The target is the ligand-binding domain of mouse ephrin type-A receptor 10.

Target sequence: EVILLDSKASQAELGWTALPSTGWEEISGVDEHDRPIRTYQVCNVLEPNQDNWLQTGWISRGRGQRIFVELQFTLRDCSSIPGATGTCKETFNAYYLETETDLGRGRPRLGGNRPRKIDTIAADESFTQGDLGERKMKLNTEVREIGPLSRQGFHLAFQDVGACVALVSVRVYYKQCRATVR

Starting minibinder: GKDQKILRAAYRENRKDVAAAEKELAELQQQLAYAKEFGGGDKEKIKALEAAIHKVLKVLNKYLLFEDMQEAIIQSGQ

Here is the predicted structure of the unmutated complex.
Amino acid sequence: EVILLDSKASQAELGWTALPSTGWEEISGVDEHDRPIRTYQVCNVLEPNQDNWLQTGWISRGRGQRIFVELQFTLRDCSSIPGATGTCKETFNAYYLETETDLGRGRPRLGGNRPRKIDTIAADESFTQGDLGERKMKLNTEVREIGPLSRQGFHLAFQDVGACVALVSVRVYYKQCRATVR
Amino acid sequence: GKDQKILRAAYRENRKDVAAAEKELAELQQQLAYAKEFGGGDKEKIKALEAAIHKVLKVLNKYLLFEDMQEAIIQSGQ
């Protein structure tokens, strides 16, 4: 693996762009070794008409053409949320936008460019933890492939339309050469 | 480090915040039930209590999301 972005490896705040500012918020947690984990959270499940965007910084693709995006996150079940309305969601959407420029501080406008949808991201509802009944507290992992990419880099973006989500980890990488495994 | 101590303190405060919000919610829900049963149809009081409940629910849901996330992170560790 060649790592292009690892949000859990950040020693400082992520400082990604949240639009509107009342949507996604950067909230820091800790792992079991007391190391900080920078997360983004949104839970506006009592409010209608949610359209909350979170955009990463620019990610150089390096030599990668087929890029993997690994997301770790929690989602609260709508049935467990007191006061949640029929507009409550249990998914969020992931997008990417290829750009050539590497300004390091650029903040492309999602509305002015046409980002490509990667997928709708949901928790795996399959039974994995026996009968503990704690599936809503599970740290979900989802991986998607994008590409082949042709520009120097890209941004990732995440759209919430009324879910209760904590995005704990974003890892972006490509795989190096195919080899006979030993 | 200093950031790790601040984060641990925030986690402990979040657990206290959940408890306080749950208590306030229960008190407001009881007041709302009383107003509906015995309040003579005072619609402004009912609306005020519903608005207060809405505010507490928003805050409680943020605290619960953080709590769920934190538990999930710890349970998925090593």
């Amino acid at each position: 693996e060649v790592i292009l972005l690892d949000s859990k490896a950040s020693q400082a705040e992520l400082g990604w762009t949240a639009l509107p500012s009342t949507g996604w918020e950067e909230i820091s947690g800790v792992d079991e070794h007391d190391r900080p984990i920078r997360t983004y959270q949104v839970c506006n499940v009592l409010e209608p008409n949610q359209d909350n965007w979170l955009q990463t910084g620019w990610i150089s693709r390096g030599r990668g053409q087929r890029i993997f995006v690994e997301l770790q996150f929690t989602l609260r079940d709508c049935s467990s949320i007191p006061g949640a309305t029929g507009t409550c969601k249990e998914t969020f959407n992931a997008y990417y936008l290829e750009t050539e420029t590497d300004l390091g501080r650029g903040r492309p406008r999602l509305g002015g460019n046409r980002p490509r949808k990667i997928d709708t991201i949901a928790a795996d509802e399959s039974f994995t933890q026996g009968d503990l009944g704690e599936r809503k507290m599970k740290l979900n992992t989802e991986v998607r492939e994008i590409g082949p990419l042709s520009r120097q880099g890209f941004h990732l973006a995440f759209q919430d339309v009324g879910a209760c989500v904590a995005l704990v980890s974003v890892r972006v990488y490509y795989k190096q050469c195919r080899a006979t495994v030993r | 480090g200093k950031d790790q101590k601040i984060l641990r303190a925030a986690y402990r405060e979040n657990r206290k915040d959940v408890a306080a919000a749950e208590k306030e919610l229960a008190e407001l829900q009881q007041q709302l039930a009383y107003a509906k049963e015995f309040g003579g149809g005072d619609k402004e009081k009912i609306k005020a209590l519903e608005a207060a409940i809405h505010k507490v629910l928003k805050v409680l849901n943020k605290y619960l999301l953080f709590e769920d996330m934190q538990e999930a992170i710890i349970q998925s560790g090593q």

All structures and outcomes here are computed predictions, with nothing measured in an assay.

K2P/R8Y/Q75N is made on the starting design, our initial template. Binder Lys2 has no steady contact, Arg8 forms a salt bridge with target Asp34, and Gln75 grazes target Met137. The mutant ranks slightly better and becomes the template. Pro2 stays free, Tyr8 gives up the salt bridge, and Asn75 hydrogen-bonds to the Met137 backbone. That bond may help, but the three effects cannot be separated.

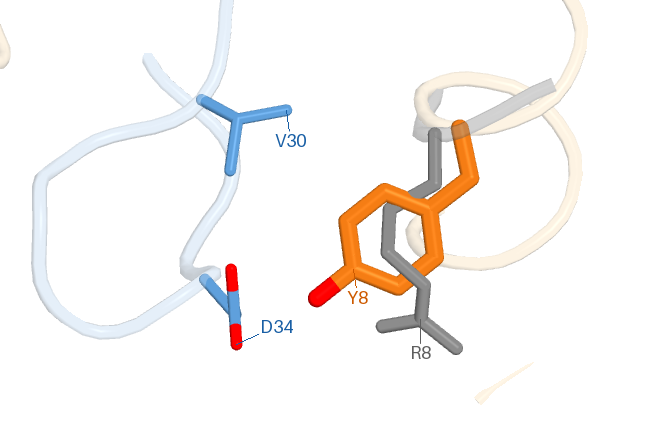
R8Y, with the old side chain in gray, the new one in orange, and target Val30 and Asp34 in blue. In every panel, a dashed line is a polar contact in that particular model; the discussion ignores those that don't recur across predictions.

L65Q changes a helix 2 leucine that lies against target Gln41, Arg76, Cys164, Val165 and Ala166. The result is a predicted loss, so Leu65 stays. Glutamine keeps Cys164 and hydrogen-bonds to the Val165 backbone but leaves the other partners. A polar bond probably cannot repay the lost hydrophobic packing.

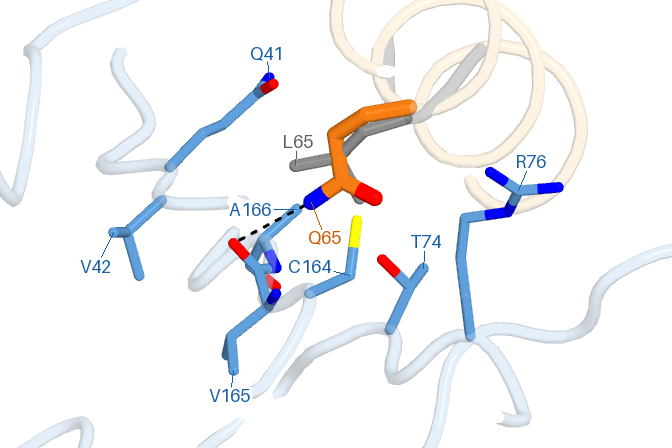
L65Q among target Gln41, Arg76 and Cys164 to Ala166.

In H54R/L57F/S76A, all on helix 2, the old histidine touches target Leu46 and hydrogen-bonds to Glu47, the leucine meets target Leu46 and Pro82, and the serine meets target Leu139. This mutant ranks slightly worse and is set aside. Arg54 only skims Leu46, Phe57 lies on target Pro82 and Gly83, and Ala76 keeps Leu139. Losing the histidine's hydrogen bond is one possible cost.

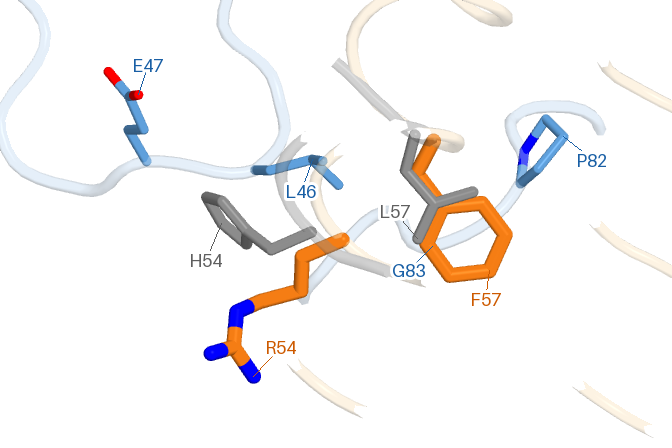
L57F and H54R beside target Leu46, Glu47, Pro82 and Gly83.

D3S replaces an aspartate in the binder's N-terminal loop that has no lasting target partner. The ranking is about the same, and the template stands. Ser3 hydrogen-bonds to the backbone of target Glu32 and Asp34, while binder Gln4 lets go of Asp34, so one attachment may simply substitute for another.

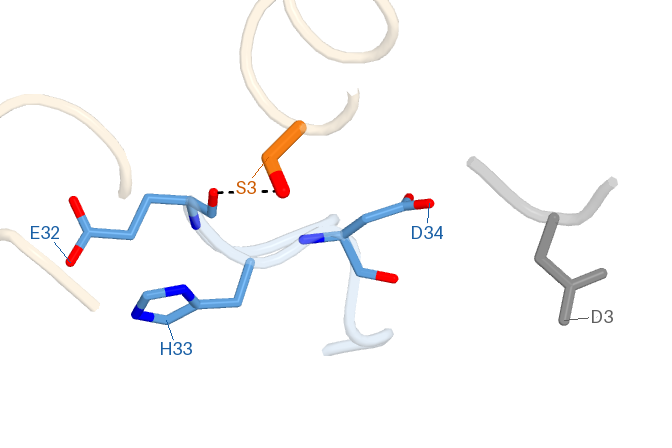
D3S near target Glu32, His33 and Asp34, with the old binder laid onto the new pose.

D3Q/L64Y/A72M alters the same free aspartate and two helix 2 residues: Leu64, against target Arg76 and Pro82, and Ala72, against target Met137, Lys138 and Leu139. Predicted binding is essentially unchanged, and none is kept. Gln3 finds no partner, Tyr64 only brushes Arg76, and Met72 additionally reaches target Thr74. Opposing effects could be hidden in this result.

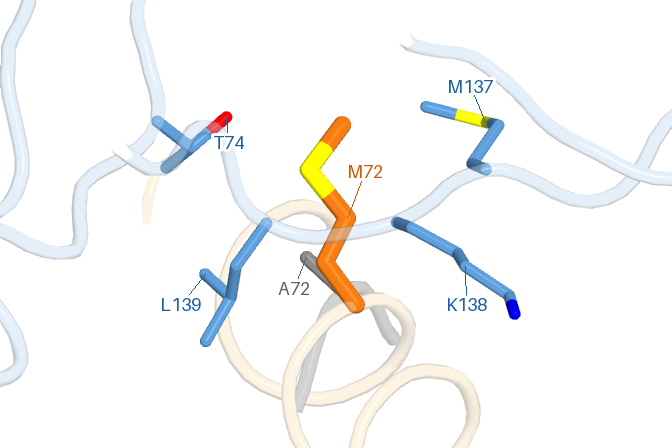
A72M with target Thr74, Met137, Lys138 and Leu139.

D3Y puts an aromatic ring in place of the binder's unengaged Asp3. The mutant ranks level with the template and is not adopted. Tyrosine makes no steady contact either, which suggests that this position contributes little.

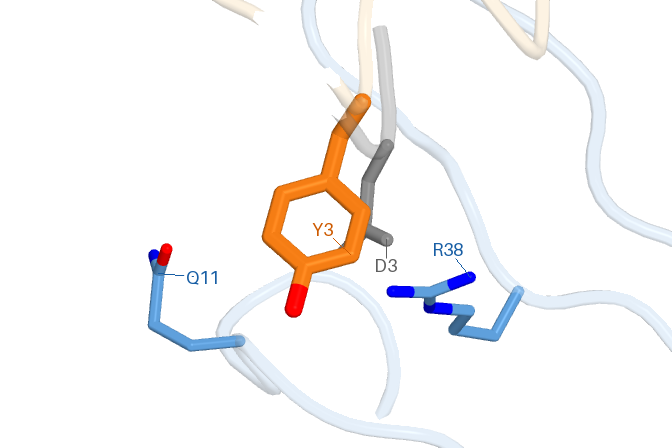
D3Y with target Gln11 and Arg38.

I73L moves the branch point of a helix 2 side chain that touches target Asp31, Ile37 and Val168. The mutant is expected to be a stronger binder and becomes the template. Of those partners, Leu73 retains only Ile37, so its own contacts do not explain the gain. Helix 1 also shifts, bringing binder Ile6 to target Asp34 and binder Leu7 to target Asp31 and Glu32. That adjustment may contribute, as may leucine's greater preference for helices.

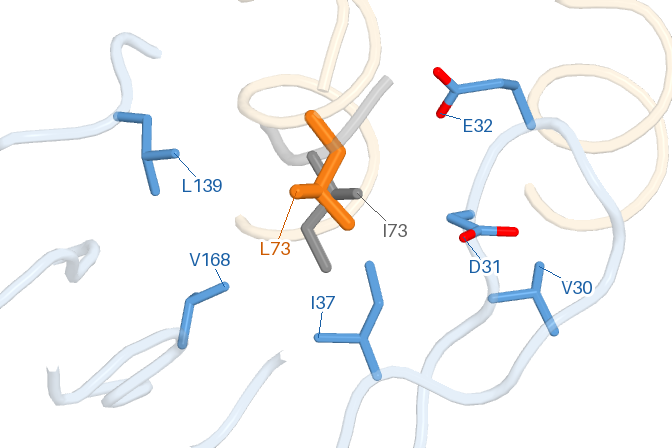
I73L among target Asp31, Glu32, Ile37 and Val168.

L64R/N75W/Q78L involves Leu64, on target Arg76 and Pro82; Asn75, which touches target Lys136 and bonds to the Met137 backbone; and the terminal Gln78, hydrogen-bonded to target Lys8. A large predicted loss follows, leaving the template unchanged. Arg64 places a positive charge beside Arg76, Trp75 keeps Lys136 without the backbone bond, and Leu78 merely grazes target Glu32. Repulsion and lost hydrogen bonds are both plausible causes.

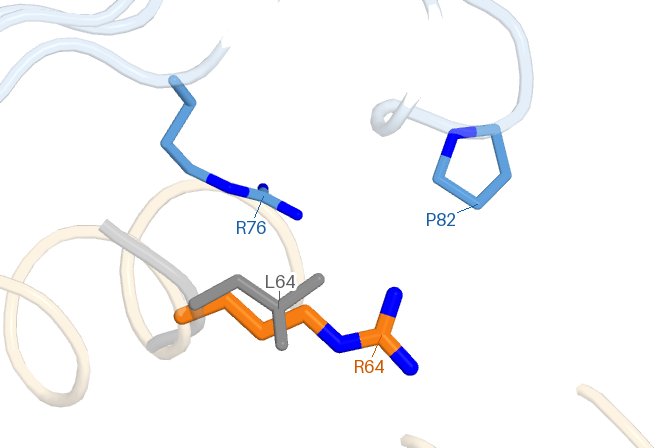
L64R beside target Arg76 and Pro82.

S76A, on its own, removes the hydroxyl from a serine near the end of helix 2 that lightly touches target Leu139. It ranks better and is carried forward. Ala76 settles against Leu139, and the binder's N-terminal residues gain hydrogen bonds to target Glu32 and Asp34. Alanine probably suits both the helix and its nonpolar neighbor. The same replacement was part of the slightly worse H54R/L57F/S76A, so a group's outcome need not apply to each member.

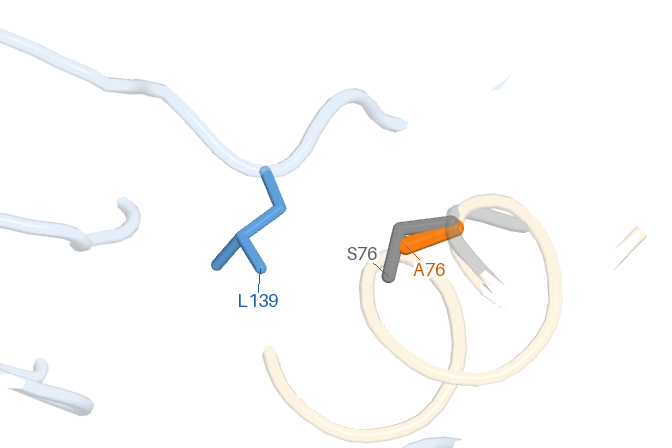
S76A next to target Leu139.

Q4Y/I6N/L65M spans both ends of the binder. Gln4 bonds to the backbone of target Glu32, Ile6 in helix 1 rests on target Val30 and Asp34, and Leu65 occupies its site around target Ala166. The mutant ranks far worse and is dropped. Tyr4 loses the bond, while Asn6 makes its own to Glu32 but leaves Val30. Met65 moves toward target Val42 and Cys43, away from Arg76, Val165 and Ala166. Disturbed hydrophobic packing may be responsible, though no single replacement can be blamed.

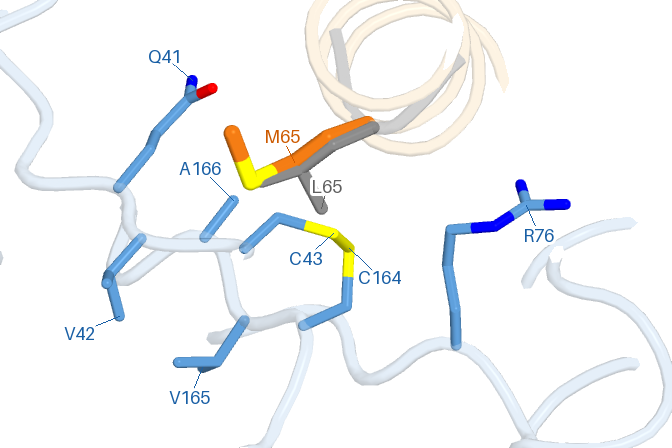
L65M among target Gln41 to Cys43, Arg76 and Cys164 to Ala166.

N61L/F66I/L73N runs along helix 2, where Asn61 bonds to the backbone of target Pro82, Phe66 covers target Ile27, and Leu73 now lies on target Asp31 and Glu32. A weaker binder is expected, and the template stays. Leu61 trades its bond for nonpolar contact with target Cys43, Leu46 and Pro82. Ile66 hardly reaches Ile27, and Asn73 bonds to the backbone of target Val30. The new contacts apparently do not offset the losses, which include the salt bridge from binder Lys62 to target Glu25.

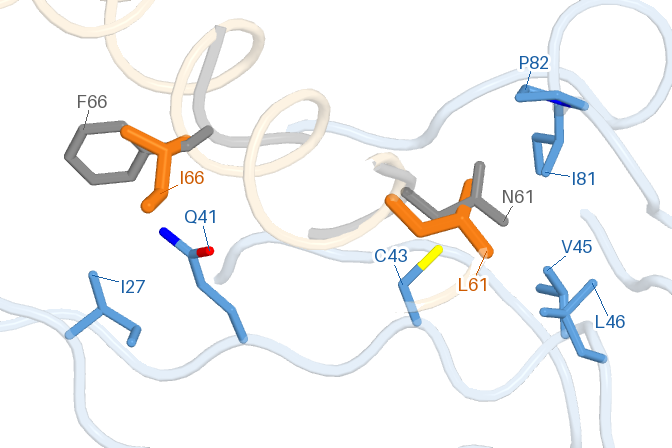
N61L and F66I with target Ile27, Gln41, Cys43, Leu46 and Pro82.

F66M exchanges the ring over target Ile27 for a flexible chain. There is no clear predicted gain or loss, and Phe66 is retained. Met66 makes only glancing contact with target Ile27, Ser28 and Gln41, while binder Lys58 regains a salt bridge to target Glu47. Either the ring is dispensable or changes elsewhere compensate.

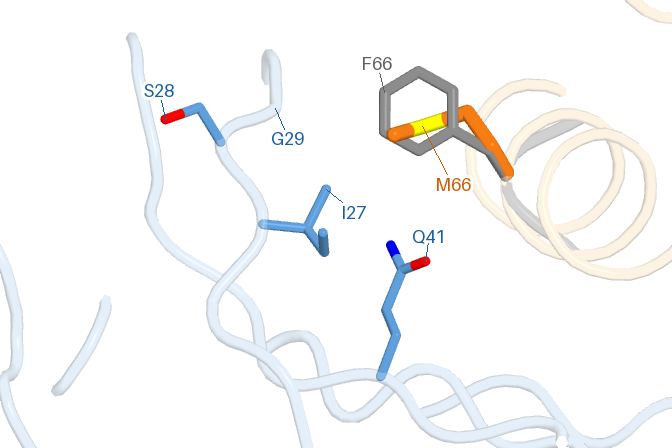
F66M near target Ile27, Ser28, Gly29 and Gln41.

Q4H/L7N/L73H changes Gln4, bonded to target Glu32; Leu7 in helix 1, which touches target Val30 and bonds through its backbone to Asp34; and Leu73, on target Asp31 and Glu32. The predicted loss is large, and the mutant is discarded. His4 has no steady partner, Asn7 scarcely meets Asp34, and His73 lies against target Asp31 and Ile37. Making both leucines polar probably loosens the hold on this region, where binder Lys5 and Ile6 also lose backbone bonds.

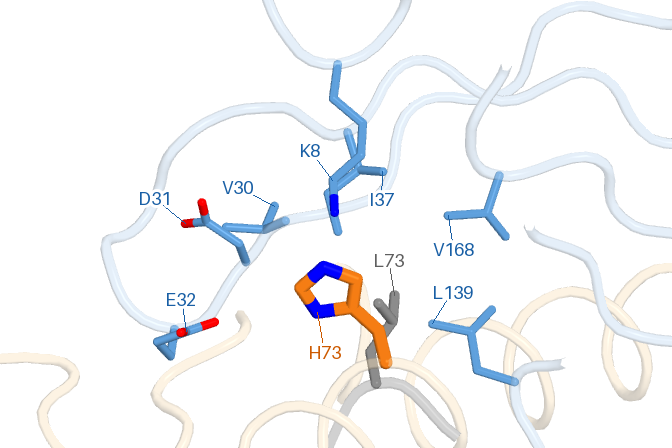
L73H among target Val30, Asp31, Glu32 and Ile37.

With H54N/L57Y/N75W, the residues replaced are His54, on target Leu46 and Glu47; Leu57, on target Pro82; and Asn75, bonded to the backbone of target Met137. The mutant is expected to be a much weaker binder and is not kept. Tyr57 spreads over target Leu46, Pro82 and Gly83, but Asn54 and Trp75 make only faint contacts. The missing hydrogen bonds at 54 and 75 are a likely cost, consistent with earlier mutants, although neither position is tested alone.

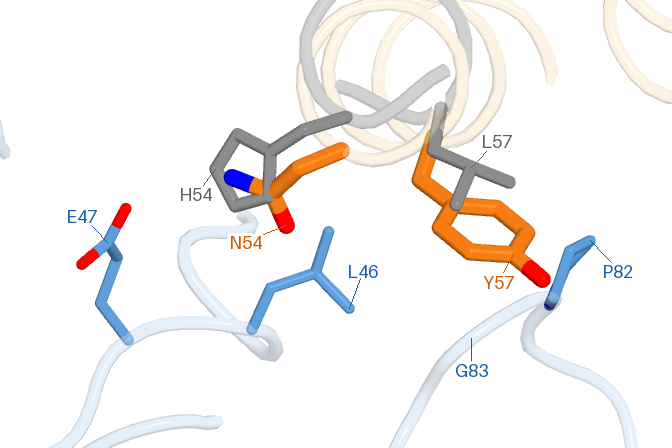
L57Y and H54N beside target Leu46, Glu47, Pro82 and Gly83.

A72M, now by itself, enlarges the alanine facing target Met137, Lys138 and Leu139. It ranks far worse, so Ala72 remains. Met72 again adds target Thr74, just as in the neutral D3Q/L64Y/A72M, so local contacts do not explain the difference. Here binder residues 4 to 6 lose contacts with target Glu32, Asp34 and Val30. Perhaps the extra bulk conflicts with the way this later template sits.

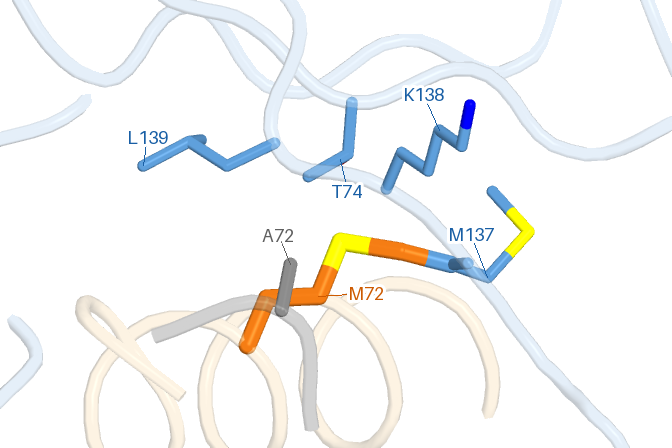
A72M facing target Thr74 and Met137 to Leu139.

Q4N shortens the loop side chain that bonds to the backbone of target Glu32. The ranking hardly moves, and the template keeps Gln4. Asn4 only brushes target Glu32 and Asp34, suggesting that this hydrogen bond is worth little or is easily compensated.

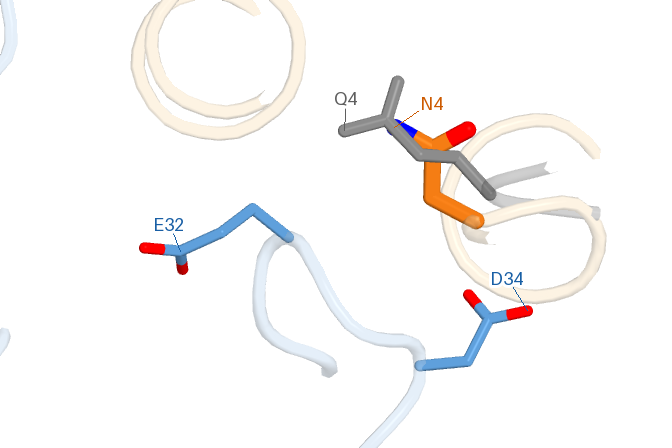
Q4N near target Glu32 and Asp34.

I6V/K58H/L73N replaces Ile6, on target Val30 and Asp34; Lys58 in helix 2, on target Leu46; and Leu73, on target Asp31 and Glu32. The outcome is a large predicted loss, and the template holds. Val6 keeps Asp34 but not Val30, while His58 and Asn73 touch the target only loosely. Thinner packing at all three sites is a reasonable explanation, with each share unknown.

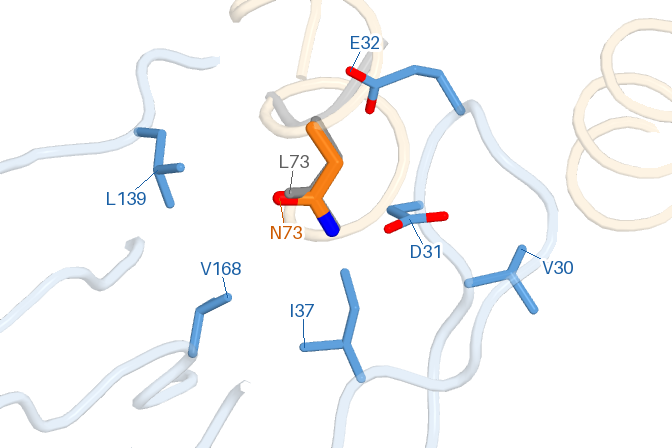
L73N among target Val30, Asp31, Glu32, Ile37, Leu139 and Val168.

The best design overall carries K2P/R8Y/I73L/Q75N/S76A. It ranks far better than the start, and its interface is predicted with confidence.

Final sequence: GPDQKILYAAYRENRKDVAAAEKELAELQQQLAYAKEFGGGDKEKIKALEAAIHKVLKVLNKYLLFEDMQEALINAGQ

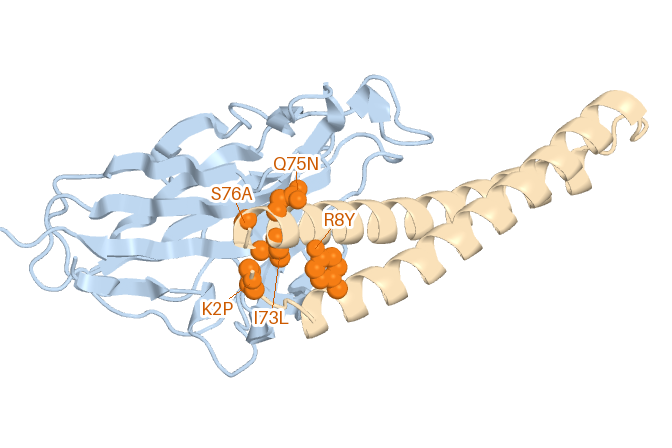
The whole final complex, with the target in pale blue, the binder in pale orange and the side chains that differ from the start as orange spheres.

The predictions favor an interface carried by the largely nonpolar face of binder helix 2. At its center, Leu65 and Met69 cover the target strand around Ala166, and Asp68 pairs with target Arg76, though Asp68 and Met69 are never varied. Single replacements give the firmest preferences: leucine over glutamine at 65, leucine over isoleucine at 73, alanine over serine at 76 and, in the final template, alanine over methionine at 72. Both alanines face target Leu139.

Grouped replacements suggest, less firmly, keeping the hydrogen-bonding side chains of binder His54, Asn61 and Asn75, which reach target Glu47 and the backbones of Pro82 and Met137. They also favor hydrophobic Ile6 and Leu7 in helix 1, against target Val30. Binder position 3 is tolerant, 4 accepts asparagine, and 66 accepts methionine. The predictions argue against polar side chains at 65 and bulk at 72, and more tentatively against polar residues at 73, tryptophan at 75, and a positive charge at 64 beside target Arg76.